Nanobody variants against ribosomal protein eL18

The target is large ribosomal subunit protein eL18 from Candidatus Bathyarchaeota archaeon: MKLGKSNPILIETIKILRNTAKSRKKRVWDAIANKLEKPGDIRIVNVSKLDKYLNDGDIAVVPGKVLGGGSISKRVTVAALAFSAKAKSKIESAGGRCISLRKLIEENPDGSYVKIIG

The starting nanobody, numbered sequentially along its chain: QVQLQESGGGLVQAGGSLRLSCAASGSISPVKRVGWYRQAPGKQREFVAISHAGMALYAGSVKGRFTISRDNAKNTVYLQMNSLEPEDTAVYYCNVNILPVDYWGQGTQVTVSA

Every structure here, and every gain, loss or tie, is computed rather than measured.

What does R33N+L57Y do to the starting nanobody, our first reference?

Prediction: The modelled interaction gets weaker. In the reference, Arg33 in the CDR1 loop hydrogen-bonds to the backbone of target Asp56, while Leu57 in CDR2 rests against target Arg75, Val76, Gly96 and Arg97. The variant cannot be placed reliably on the target, so its contacts are unknown, and either mutation could be responsible.

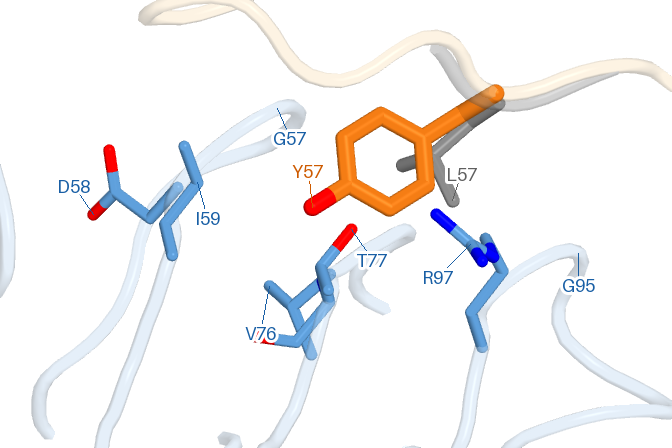
L57Y overlaid on the reference pose, with the old side chain gray, the new one orange and target residues, including Val76 and Arg97, blue. Each close-up shows one of several predicted models, with close polar atoms joined by dashes; the text goes by what most predictions agree on, which may be fewer bonds.

How does A53W+L57H fare?

Prediction: It comes out behind in the prediction. Nanobody Ala53, which touches target Ser112, becomes a bulky tryptophan, while Leu57 becomes a polar ring. Crowding and lost hydrophobic contact are both plausible, but there is no dependable structure to check.

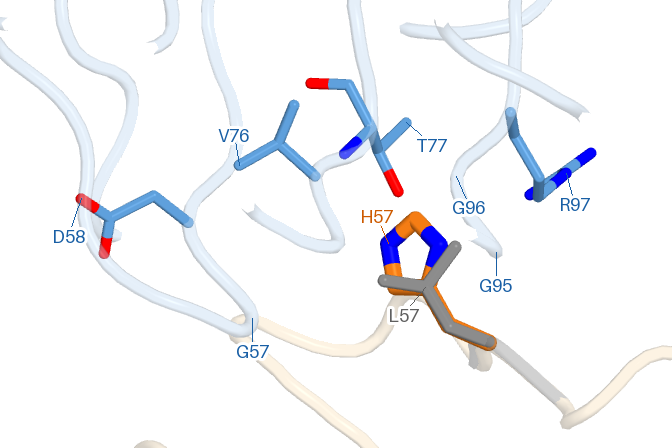
L57H overlaid on the reference pose, near target Val76, Gly96 and Arg97.

What about A53T+A56V?

Prediction: Predicted affinity falls. Both nanobody alanines become branched residues, one beside target Ser112 and the other where it only grazes target Arg97. CDR2 may have little room for them, though the variant's placement is uncertain.

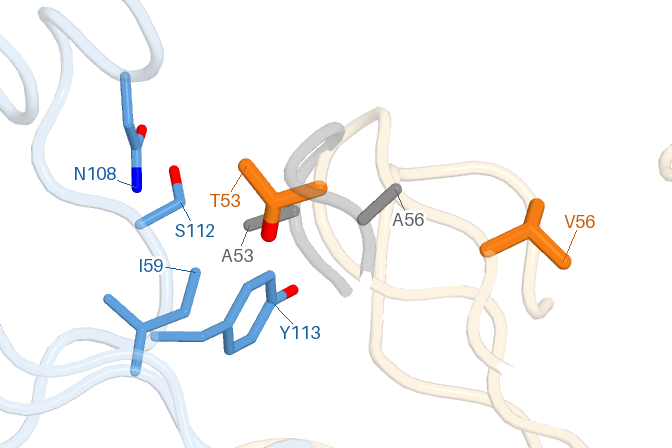
A53T+A56V, with target Ile59, Asn108, Ser112 and Tyr113.

What happens with A53S alone?

Prediction: This is a poorer predicted binder. Serine adds just a hydroxyl to the methyl group that meets target Ser112. The new contacts are unresolved, but partly burying a polar group without a hydrogen-bond partner could explain the loss.

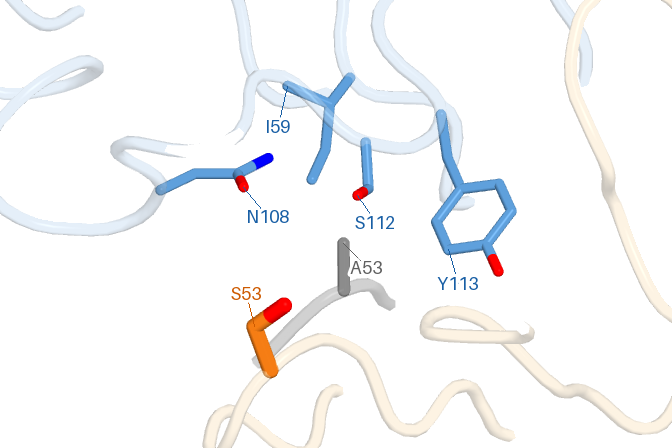
A53S, with target Asn108, Ser112 and Tyr113.

How does L57W compare with the reference?

Prediction: The modelled interaction weakens. Leucine lies against the target surface around Val76 and Gly96, whereas the tryptophan variant finds no convincing position. Both residues are hydrophobic, which suggests that size and shape matter here.

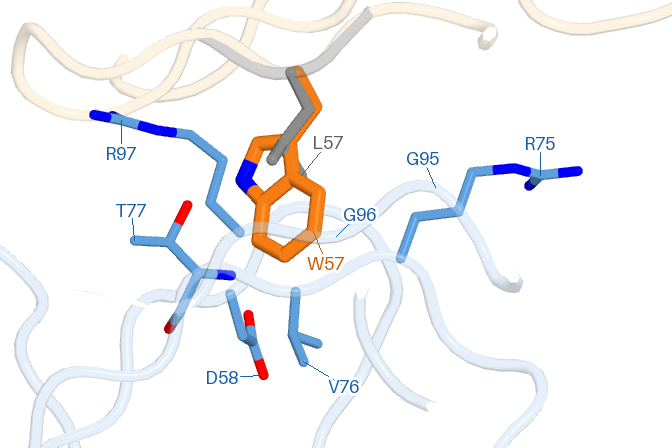
L57W overlaid on the reference pose, near target Arg75, Val76, Gly96 and Arg97.

What is the effect of M55I?

Prediction: Predicted affinity drops. Nanobody Met55 nestles among target Ile59, Leu104, Glu107 and Asn108. Isoleucine is also nonpolar, but shorter and branched, and may fit less well in this version of the loop. Its own contacts cannot be assigned with confidence.

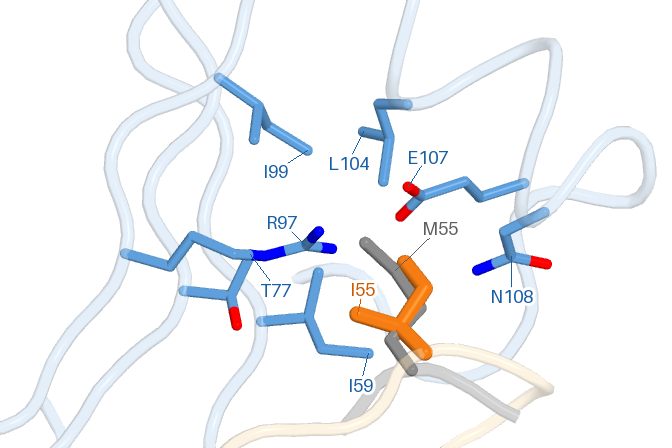
M55I, with target Ile59, Leu104, Glu107 and Asn108.

Where does L57N land?

Prediction: It lands behind the reference in the prediction. Asparagine is close to leucine in size, so the target patch around Val76 probably favors a nonpolar partner as well as a particular shape. No reliable pose is available to confirm this.

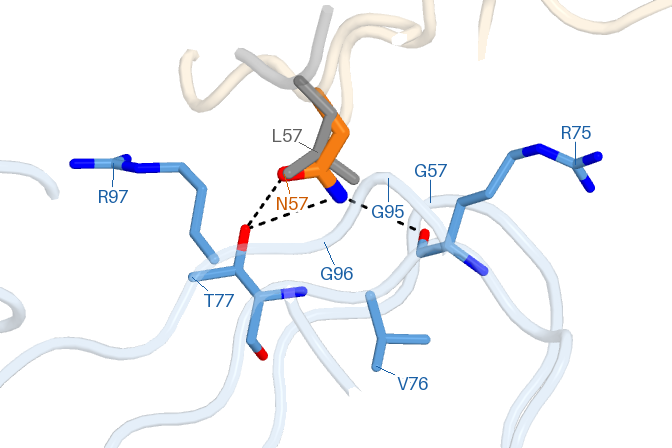
L57N, with target Arg75, Val76, Gly96 and Arg97.

What follows from R33Y?

Prediction: The variant is a poorer predicted binder. Tyrosine replaces the flexible, positive side chain that reaches the backbone of target Asp56. The resulting geometry is unclear, but a neutral ring may be a poor match for this acidic target loop.

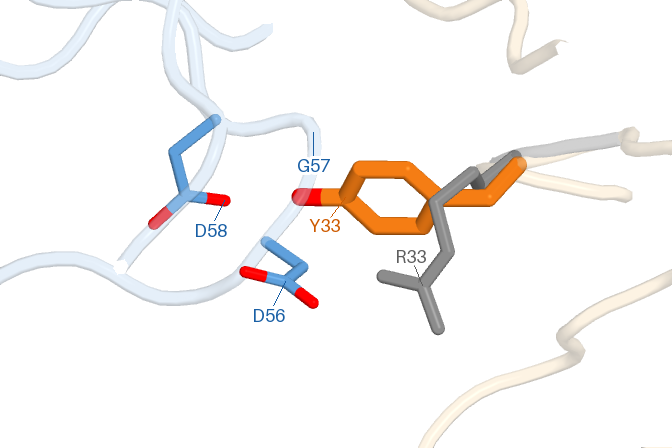
R33Y overlaid on the reference pose, near target Asp56, Gly57 and Asp58.

How does the nanobody respond to H52Y?

Prediction: Its predicted affinity falls. Nanobody His52 hydrogen-bonds to the backbone of target Gly57 and leans on target Tyr113. The longer tyrosine may not fit that space, although the model settles on no trustworthy arrangement.

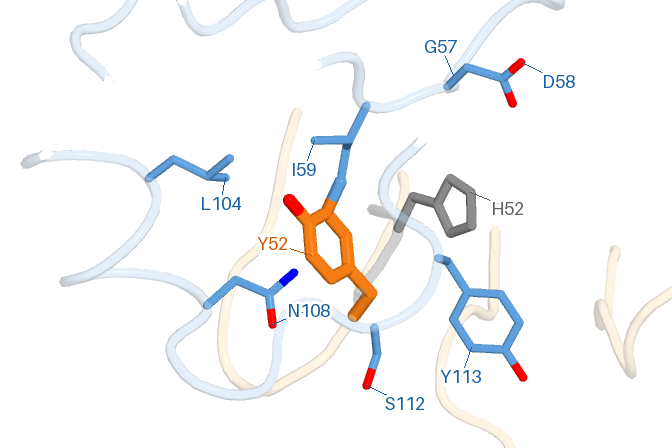
H52Y, with target Gly57, Ile59 and Tyr113.

And M55Y?

Prediction: The modelled interaction gets weaker. Methionine can bend to follow target Ile59 and Leu104, which a rigid aromatic ring may be unable to do. Where the tyrosine would sit remains uncertain.

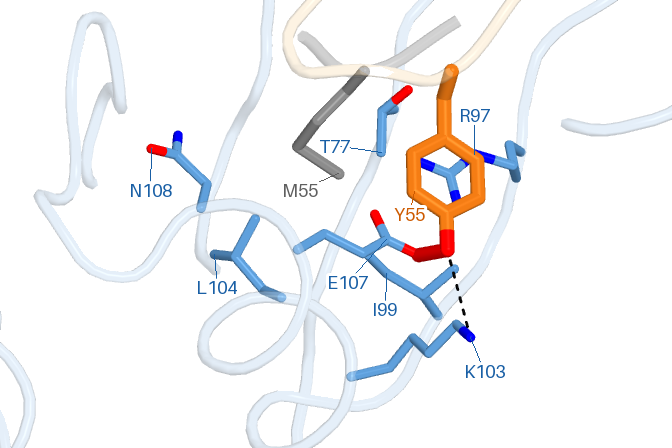
M55Y, with target Ile99, Leu104 and Glu107.

What does R33K change?

Prediction: Predicted affinity rises, and this variant becomes the reference. Nanobody Lys33 keeps the hydrogen bond to the backbone of target Asp56, lies against Asp56 and Gly57, and adds a salt bridge to target Asp58. Since the charge is unchanged, lysine's shorter, slimmer shape probably positions it better.

The neighbors shift too. Nanobody Lys32 gains a hydrogen bond to target Tyr113 and nanobody Ile50 meets target Gly57, while nanobody His52 loses its bond to that glycine's backbone.

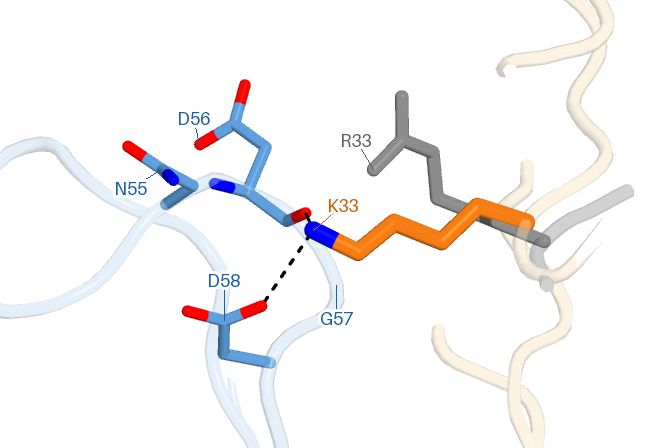
R33K, with target Asn55, Asp56, Gly57 and Asp58.

With Lys33 in place, what does H52N+M55I do?

Prediction: It comes out about level in the prediction, and neither mutation is kept. Nanobody His52 touches target Gly57, Ile59 and Tyr113; Asn52 keeps Ile59, gives up Tyr113 and hydrogen-bonds to the Gly57 backbone. Nanobody Ile55 retains target Ile59 and Glu107 but trades Leu104 and Asn108 for Thr77.

Meanwhile, nanobody Lys32 swaps its hydrogen bond to target Tyr113 for a salt bridge with Asp58, and approaches the like charge of target Lys115. These gains and losses may cancel.

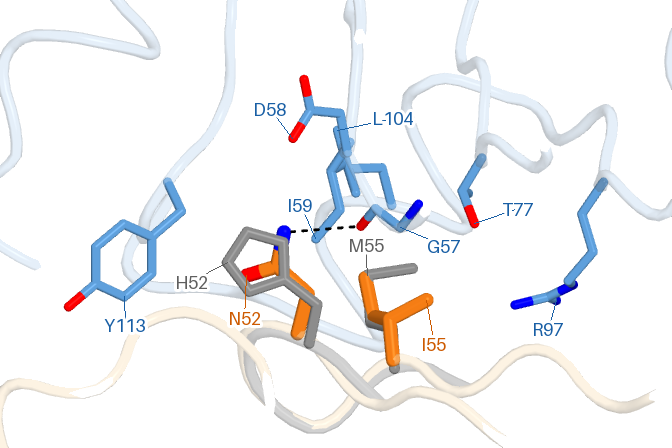
H52N+M55I, with target Gly57, Ile59, Thr77 and Leu104.

How does H52L fare?

Prediction: Predicted affinity falls sharply. Leucine puts a branched hydrocarbon where histidine meets target Gly57, Ile59 and Tyr113, and no credible pose emerges. The target backbone here may need a polar neighbor.

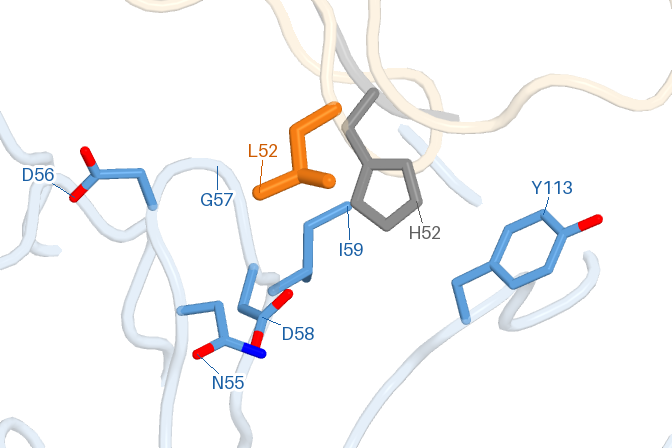
H52L overlaid on the reference pose, near target Gly57, Ile59 and Tyr113.

What comes of K33N+A53S?

Prediction: This is a far poorer predicted binder. Its contacts are unresolved, but neutral asparagine cannot reproduce lysine's salt bridge to target Asp58. Serine beside target Ser112 is already unfavorable in the starting design, so both mutations may contribute.

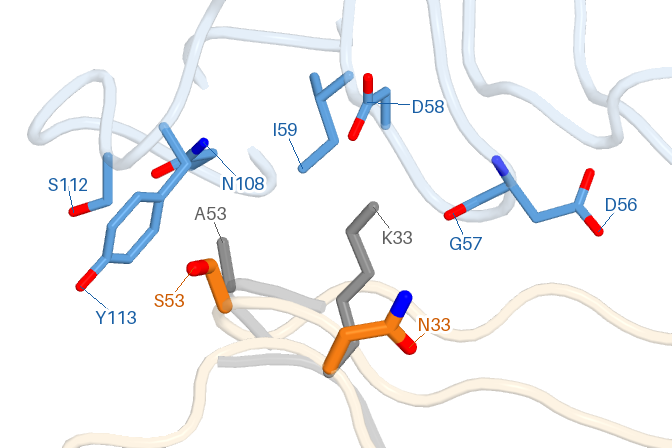
K33N+A53S overlaid on the reference pose, near target Asp56, Asp58 and Ser112.

What about P100N, in CDR3?

Prediction: The modelled interaction gets stronger, and P100N joins R33K in the reference. Neither proline nor asparagine makes lasting contact with the target here, so the contacts do not explain the gain.

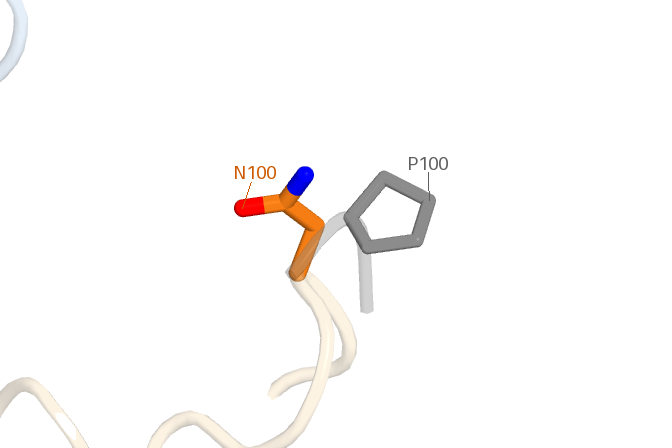
P100N, with no target residue close enough to be drawn.

How does V31I+H52N compare?

Prediction: It comes out ahead in the prediction, and both mutations enter the reference. Nanobody His52, by now touching only target Tyr113, gives way to an asparagine that hydrogen-bonds to the backbone of target Gly57 and contacts Ile59. Nanobody position 31 has no consistent target contact before or after. The hydrogen bond is an appealing explanation, but neither mutation is tested alone, so the credit belongs to the pair.

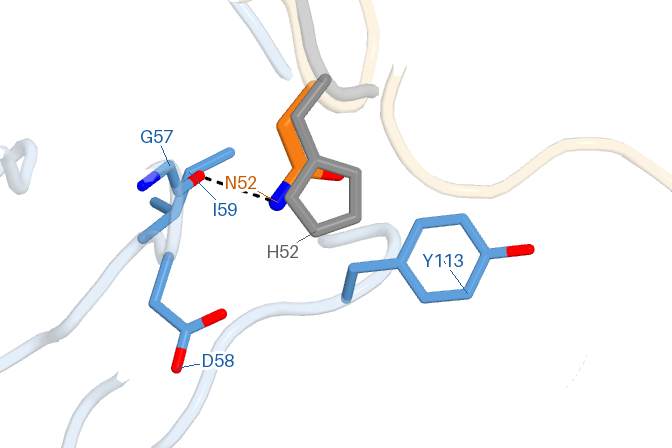
H52N, with target Gly57, Asp58, Ile59 and Tyr113.

What does N52W do to this reference?

Prediction: The modelled interaction gets much weaker. Tryptophan is probably too large for the spot asparagine occupies beside target Gly57 and Ile59. That agrees with the tyrosine result, though this variant also lacks a reliable placement.

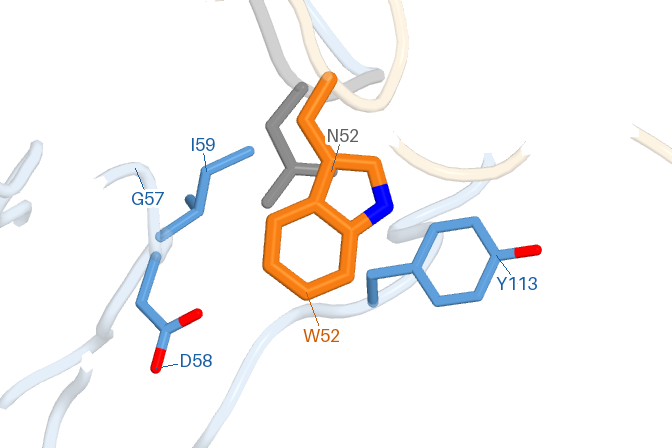
N52W, with target Gly57, Asp58, Ile59 and Tyr113.

Where does K32F+A53H land?

Prediction: It falls far behind in the prediction. Nanobody Phe32 still touches target Tyr113 and removes the positive charge near target Lys115. Nanobody His53 keeps alanine's contact with target Ser112 and adds Tyr113. These contacts do not account for the loss, a reminder that touching more of the target need not help.

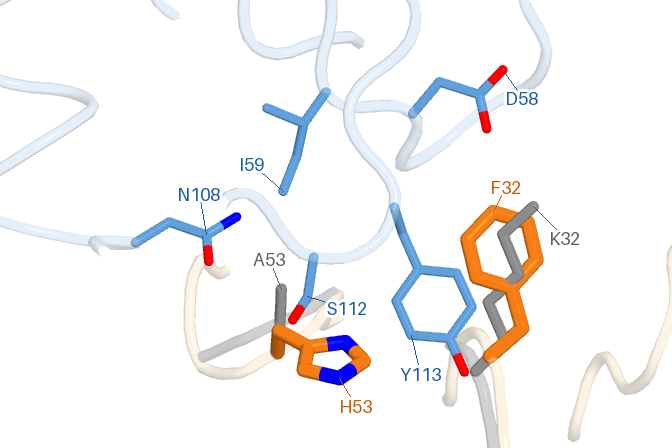
K32F+A53H, with target Asp58, Ser112 and Tyr113.

What is the effect of N52D?

Prediction: Predicted affinity drops steeply. Aspartate has nearly the shape of asparagine but lacks its hydrogen-bond donor, and would bring a negative charge near target Asp58. Losing the bond to target Gly57, charge repulsion or both could be responsible; the pose is too uncertain to tell.

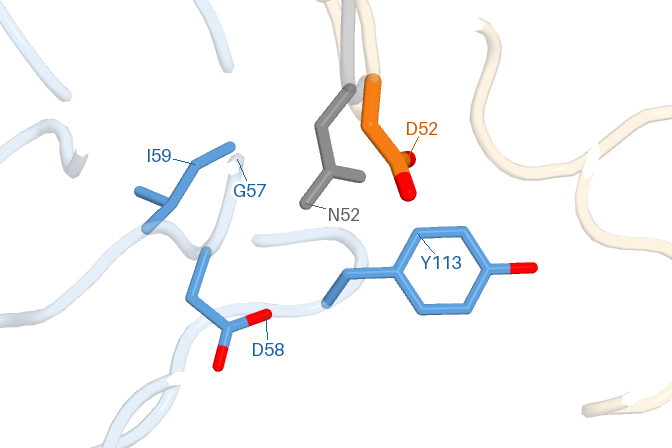
N52D overlaid on the reference pose, near target Gly57, Asp58 and Ile59.

The best design overall carries V31I+R33K+H52N+P100N: QVQLQESGGGLVQAGGSLRLSCAASGSISPIKKVGWYRQAPGKQREFVAISNAGMALYAGSVKGRFTISRDNAKNTVYLQMNSLEPEDTAVYYCNVNILNVDYWGQGTQVTVSA

It is a far better predicted binder than the start, with moderate confidence in its modelled interface.

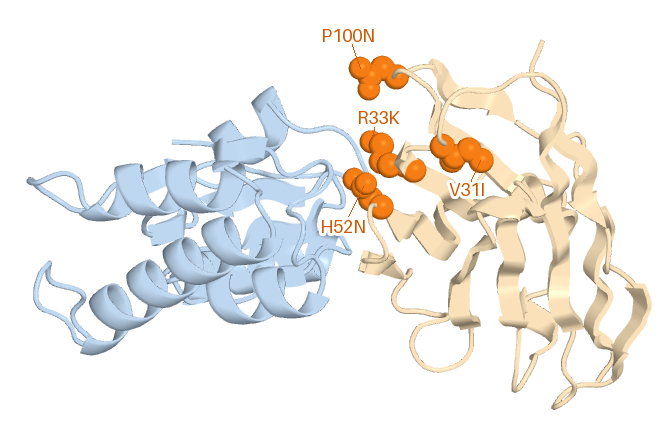
The whole final complex, with the target pale blue, the nanobody pale orange and the side chains that differ from the start as orange spheres.

What does this target want from a binder? The predictions favor a close polar match to its Asp56, Gly57 and Asp58 loop. At nanobody position 33, lysine does best, reaching both the backbone and an acidic side chain. At position 52, they favor a compact, neutral hydrogen-bond donor, asparagine in the best design, and disfavor leucine, aspartate and large aromatics.

Around that loop, the predictions favor keeping the nanobody's modest nonpolar side chains: Ala53 against target Ser112, Met55 against target Ile59 and Leu104, and Leu57 against the target patch around Val76. Isoleucine at 55 breaks even only alongside Asn52 and Lys33. Nanobody Lys32, Phe47 and Ile50 complete the interface at target Tyr113, Arg75 and Gly57 respectively, though none is varied alone. Asn100 is favored for reasons the contacts do not reveal. The changes to avoid, by these predictions, are a neutral residue at 33, large rings at 53, 55 or 57, and polar replacements for Ala53 or Leu57.